Tuning a minibinder against FliW

A proline in a loop of FliW, a flagellar assembly factor from Leptospira borgpetersenii serovar Hardjo-bovis, stands out at this site, with aromatic side chains of a 72-residue minibinder gathered around it. All structures and outcomes here are model predictions, and experiments might show something different.

Target: MEIEIQTKPFGKMQISEKQILSFPEGLLGFEDYKKFALIEEEEESVFKWLQSVEEVDLAFVVIPPSLFKKEYKPLISEQELQGIGITDLEDGLMLVIVTVPGEDPALMTANMQGPILINKKTLLGKQFISRNESHSVREKILASAAVEMD

Starting binder: MRRLWLFRMELDDKPRFLFIFPTEDGKYYAMKPRPVEESEKNLTEEESKELLKEGYKEYLENPSKFIFVPVQ

Predicted starting complex, target first:
């Protein structure tokens, strides 16, 4: 069964109810917003939208961190993971939020300290805080531009 | 004064181009990764600029294929 949602970049979209993710604790800084849709423009899209279904102006761009950092392993206890019904990091879909500061997209960063994990079976999700102090909230993921033009 | 960018990056150990274009209102960057073909591994600067222009044309014609990242 499909529902219509409002999205910031695309306007109205039809999505399956099976695409609605439940975040009982919300996201850090946005605890009052508990339902999101993970939106892909095409199959195998690298970057995805995590769009609130409750507030059109609340959406995040996310990417699986393993795509750019294969050895990334957040430090999250089994007890914390059981809060969304998984026992191992590999049982969840892992995403990190991407931001582009200022007018310099070369400074694009991912929040590697605040990974989001989603239980693929229940669609229950949570944003965790990795206890690995080497993980940055603003880890750069791009090098300098190959070419620029006006 | 809109600046257009082309980056090279690796995603899942595969080389990708990443096109980044500011939206007209300046509130977002439209971006899209795509595979680097074998013939595209060693482009000259001029060839890279042509590729960037072609990507921008694709954006103007079909912006829904791009993901929009808020400018922070």
């Amino acid at each position: 069964m499909e529902i219509e949602i409002q999205t910031k970049p695309f306007g109205k979209m039809q999505i399956s109810e099976k695409q609605i993710l439940s975040f009982p604790e919300g996201l850090l800084g946005f605890e009052d917003y508990k339902k999101f849709a993970l939106i892909e423009e095409e199959e195998e899209s690298v970057f995805k939208w995590l769009q609130s279904v409750e507030e059109v102006d609340l959406a995040f761009v996310v990417i699986p961190p393993s795509l750019f950092k294969k050895e990334y392993k957040p430090l999250i206890s089994e007890q914390e993971l059981q809060g969304i019904g998984i026992t191992d990091l590999e049982d969840g879909l892992m995403l990190v939020i991407v931001t582009v500061p200022g007018e310099d997209p070369a400074l694009m960063t991912a929040n590697m300290q605040g990974p989001i994990l989603i239980n693929k079976k229940t669609l229950l999700g949570k944003q965790f805080i990795s206890r690995n102090e080497s993980h940055s909230v603003r880890e750069k993921i791009l090098a300098s531009a190959a070419v620029e033009m006006d | 004064m809109r600046r257009l960018w082309l980056f090279r990056m690796e995603l899942d150990d595969k080389p990708r181009f990443l096109f980044i274009f500011p939206t007209e209102d300046g509130k977002y960057y439209a971006m899209k990764p795509r595979p680097v073909e074998e013939s595209e591994k060693n482009l000259t600067e001029e060839e890279s600029k042509e590729l960037l222009k072609e990507g921008y044309k694709e954006y103007l014609e079909n912006p829904s294929k791009f993901i929009f990242v808020p400018v922070q």

That proline is the target's P105. Each variant mutates the best binder so far, called the template, and is compared with it.

The first variant combines L6I, Y29N and Q72I. In the binder's first strand, L6 pairs with the backbone of target A146 and V147. Third-strand Y29 rests on target V100 and P105, and terminal Q72 meets target T99 and V100. The variant is far less likely to bind, by the model, which cannot place it reliably. Lost nonpolar contact at position 29 may contribute, but this variant cannot separate the mutations.

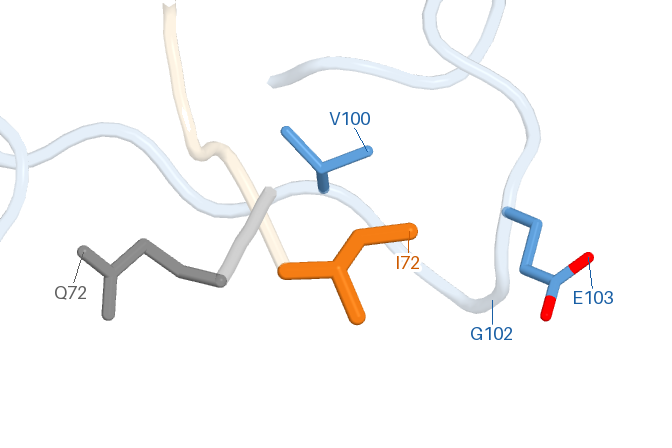
Q72I near target V100, G102 and E103, with the template overlaid on the variant's pose, the old side chain gray, the new one orange and target residues blue. Dashes in these pictures mark polar contacts in a single prediction; the text follows the consensus of the predictions, so the two can differ.

Next come D12L, R16L and K49F. The binder's loop residue D12 hydrogen-bonds to target L67 through the backbone, second-strand R16 has no lasting partner, and helical K49 lies against target V147. The modelled interface deteriorates sharply. L12 keeps the backbone bond, L16 grazes target V46, and F49 adds target M149. These contacts do not explain the loss, though replacing charged residues with greasy ones may be costly.

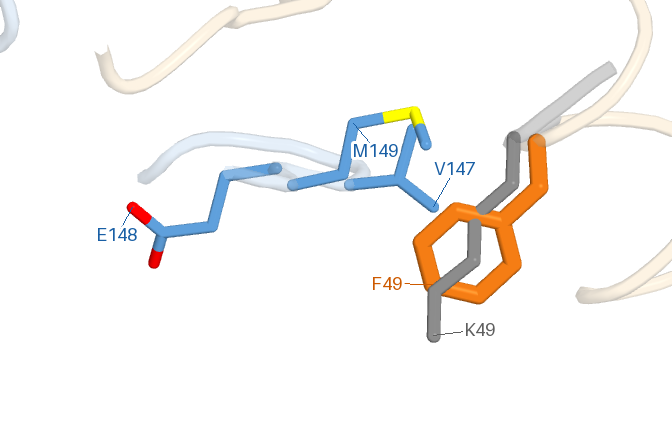
K49F beside target V147, E148 and M149.

D13G removes a binder loop carboxylate that forms a salt bridge with target K70. Predicted binding is essentially unchanged. Glycine hardly reaches the lysine, suggesting that the bridge contributes little, as is common where water competes for charges.

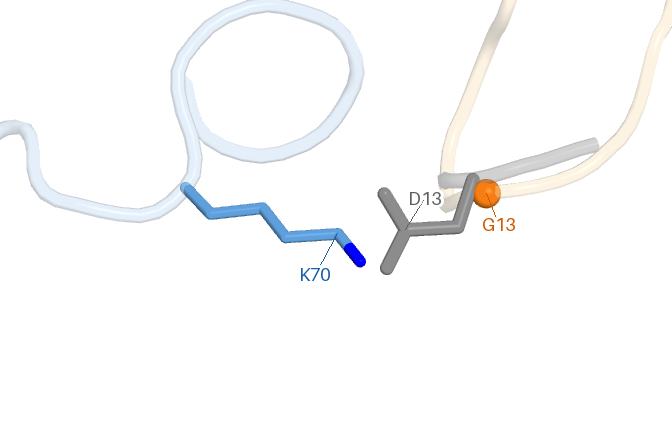
D13G beside target K70.

Y29L replaces the binder ring lying on target V100 and P105 with a smaller nonpolar group. The predicted effect is neutral. Leucine gives up P105 but keeps V100, which may be enough hydrophobic contact here.

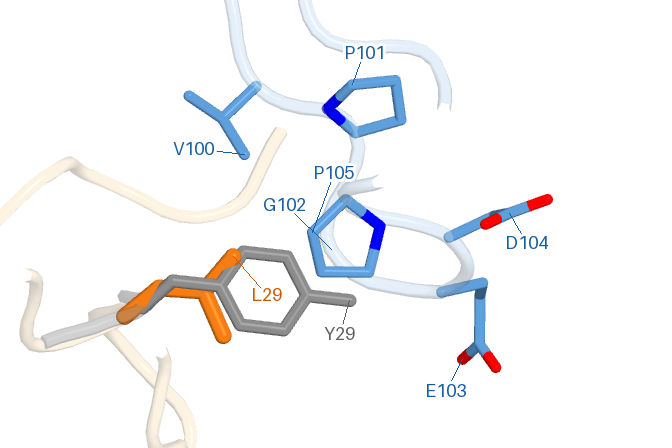
Y29L along the target loop from V100 to P105.

In the binder's fourth strand, I67V shortens a side chain that touches target F47, K48 and W49. The modelled interface holds steady. Valine keeps both aromatic partners and trades K48 for target V61, so the missing carbon seems dispensable.

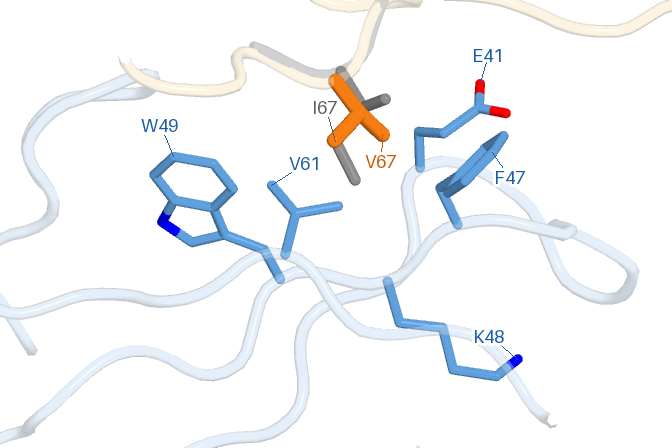
I67V among target E41, F47, K48, W49 and V61.

M1G and R2P alter the binder's N terminus, where M1 has no regular contact and R2 brushes target M149 and D150. They come with V69A, which trims a fourth-strand residue touching target V61 and V100. The combination is computed to be favorable and becomes the template. G1 and P2 only skim the target's tail, A69 keeps V100, and binder L18 gains target F47. The smaller alanine might let the sheet settle differently, but no single mutation can be credited.

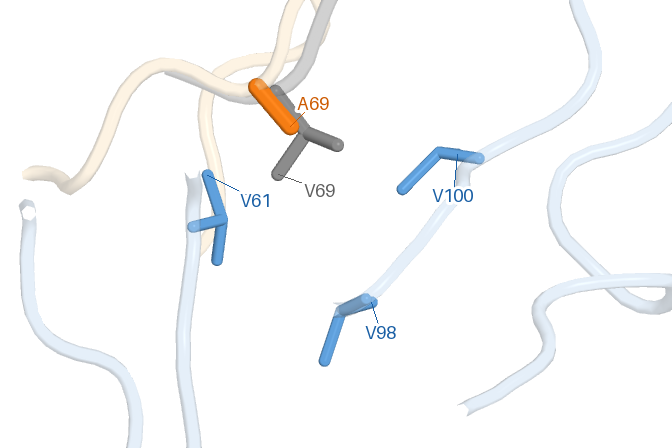
V69A near target V61, V98 and V100.

I67F enlarges the binder isoleucine, which in this template touches target E41, F47, W49 and V61. The predicted effect is slightly negative. The ring exchanges E41 for target K48, while binder L18, Y28 and Y29 lose contacts. Since valine is tolerated, the added bulk may be nudging the sheet out of place.

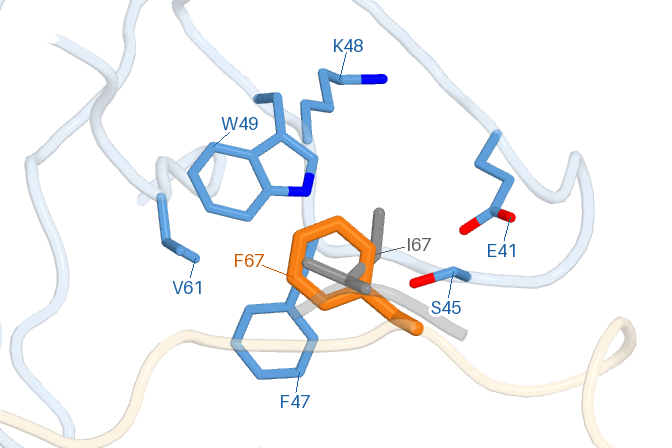
I67F among target E41, S45, F47, K48, W49 and V61.

Next door, F68W expands the binder ring that sits on target P9 and F10. This is predicted to boost binding, and W68 joins the template. It keeps both partners, although a backbone hydrogen bond to target W49 is absent from this model. The broader indole plausibly covers the proline and phenyl rings more fully.

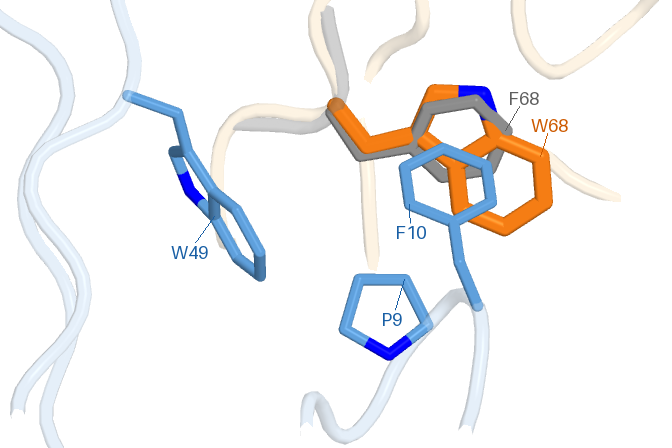
F68W beside target P9, F10 and W49.

Another variant carries M9Y, I20V and K65D. On the binder's first two strands, M9 touches target L142 and I20 touches target P105, while loop residue K65 grazes target E41. The result is computed to be strongly unfavorable. Y9 adds target V46 and the other two keep their partners, but binder D12 loses its backbone bond to target L67, and D13 its salt bridge. A rigid tyrosine may displace that loop, or aspartate may repel E41; the cause is not isolated.

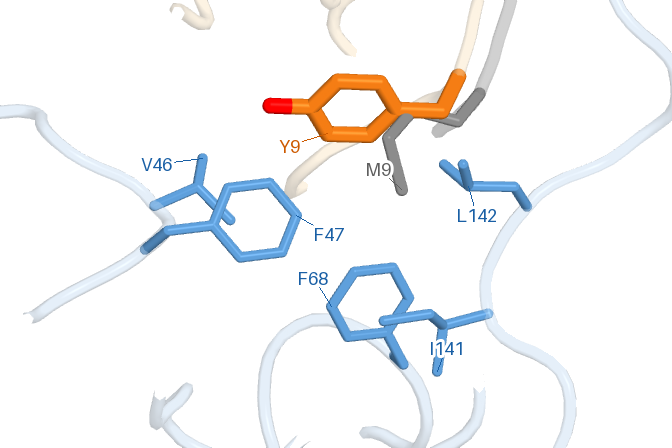
M9Y among target V46, F47, F68, I141 and L142.

S64E puts a charge on a binder loop residue next to target F10. Binding is about as likely as before, by the model. Glutamate still touches F10, perhaps leaving its charge in water.

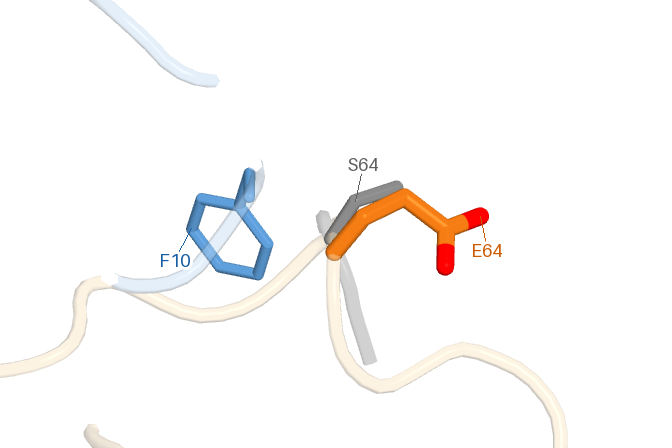
S64E beside target F10.

Y28F removes the hydroxyl from a ring in the binder's third strand that contacts target P9. The predicted effect is negligible. Phenylalanine leans on target K8 instead, so neither the hydroxyl nor the exact partner appears important.

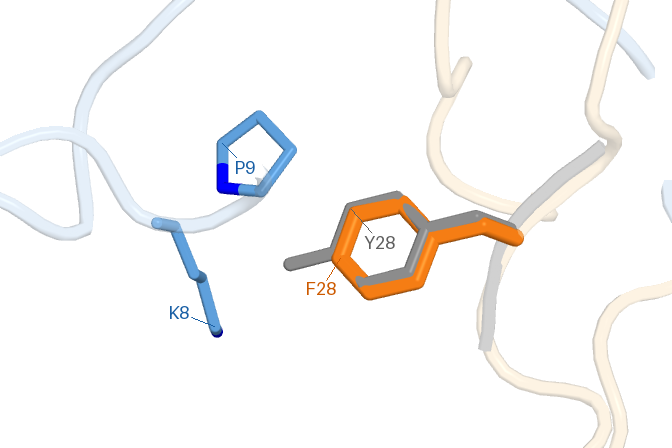
Y28F near target K8 and P9.

Y29W changes the binder tyrosine that now spans target V100, G102 and P105 and hydrogen-bonds to the G102 backbone. The modelled interface improves, and this variant becomes the template. Tryptophan covers the same residues but bonds to the backbone of target P101. A wide nonpolar face with a hydrogen-bond donor on its edge probably suits this proline-rich loop.

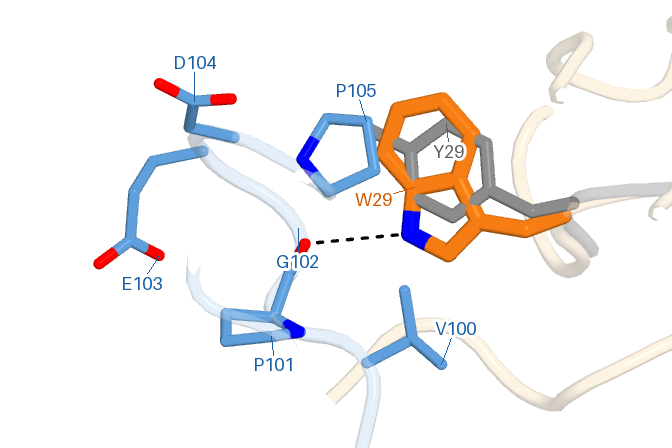
Y29W along the target loop from V100 to P105.

W29L, P33V and W68F together replace the binder tryptophans on the target's P105 loop and P9–F10 patch, plus a third-strand proline touching target V46. The net effect is computed to be neutral. L29 retains only target V100, F68 keeps P9 and F10, and V33 adds target F47. Valine may offset the loss of the indoles, but it is not tested alone. The template keeps both tryptophans.

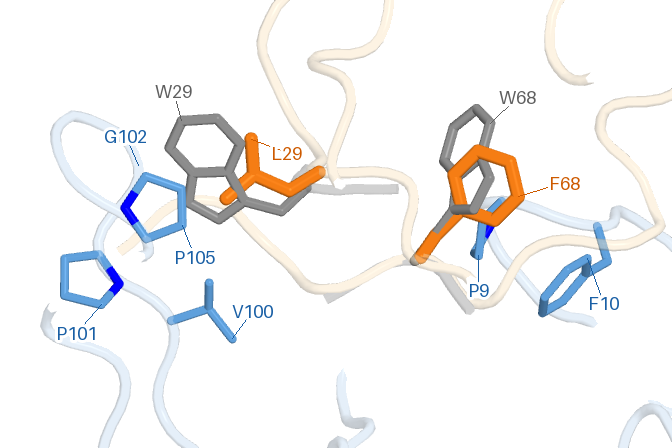
W29L and W68F with target P9, F10, V100, P101, G102 and P105.

Q72V alters the binder's C-terminal residue, which touches target T99 and pairs with the backbone of target V100. Predicted binding stays level. Valine preserves both interactions and adds a backbone bond to target G102, suggesting that this position works mainly through its main chain.

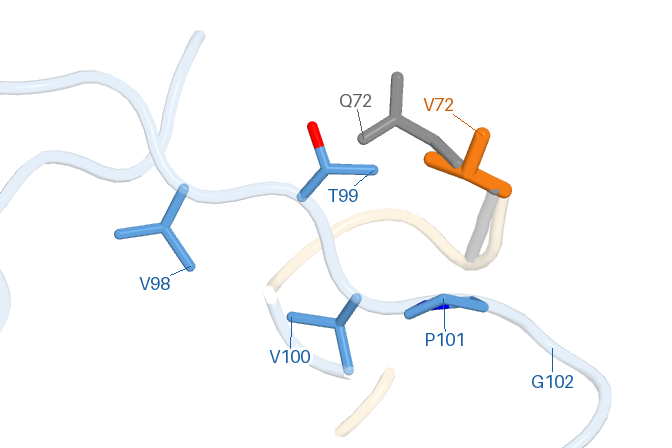
Q72V along target V98 to G102.

L4I moves the side-chain branch of a first-strand binder residue whose backbone pairs with target M149. The model sees no real difference in binding. Isoleucine keeps the pairing and also leans on M149, apparently to little benefit.

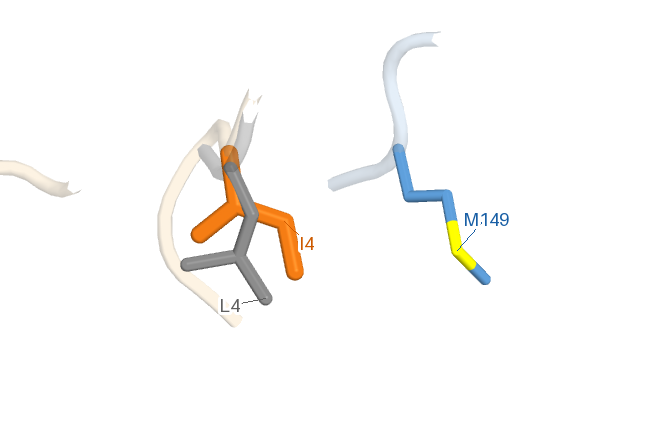
L4I beside target M149.

W29N puts a small amide in place of the binder indole covering target V100, G102 and P105. This is predicted to diminish binding greatly, and no dependable bound arrangement emerges. Since leucine, tyrosine and tryptophan are all accepted here, asparagine is probably too polar for this surface. That could also account for the first variant.

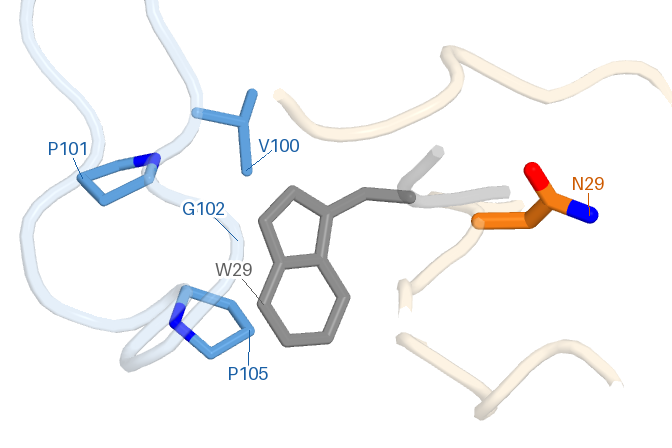
W29N near target V100, P101, G102 and P105.

The best design overall carries M1G, R2P, Y29W, F68W and V69A. By the model, it is far more likely to bind than the starting binder, and its interface is predicted with confidence.

Final binder: GPRLWLFRMELDDKPRFLFIFPTEDGKYWAMKPRPVEESEKNLTEEESKELLKEGYKEYLENPSKFIWAPVQ

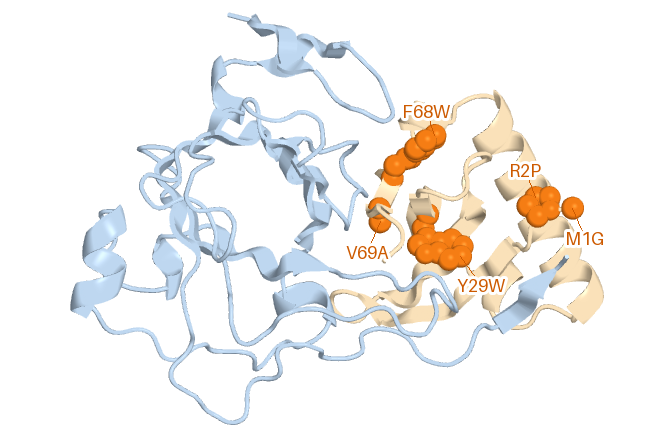
The final complex, with the target pale blue, the binder pale orange and the side chains that differ from the start as orange spheres.

Against FliW, the predictions favor broad aromatic faces on the target's proline-bearing loops: tryptophan at binder position 29 over target V100 to P105, and at 68 over target P9 and F10. Smaller hydrophobic residues can serve at both. Binder position 67 suits isoleucine or valine beside target F47, and alanine at 69 is favored, at least alongside the N-terminal mutations.

The favored designs also keep the backbone pairing of binder residues 4 and 6 with the target's tail, 12 with target L67, and 72 with target V100, while the tested single mutations at binder positions 4, 13, 28, 64 and 72 matter little. The predictions argue most clearly against a small polar residue at 29, and mildly against extra bulk at 67. They also disfavor the combination of D12L, R16L and K49F, and that of M9Y, I20V and K65D, even though both create new contacts.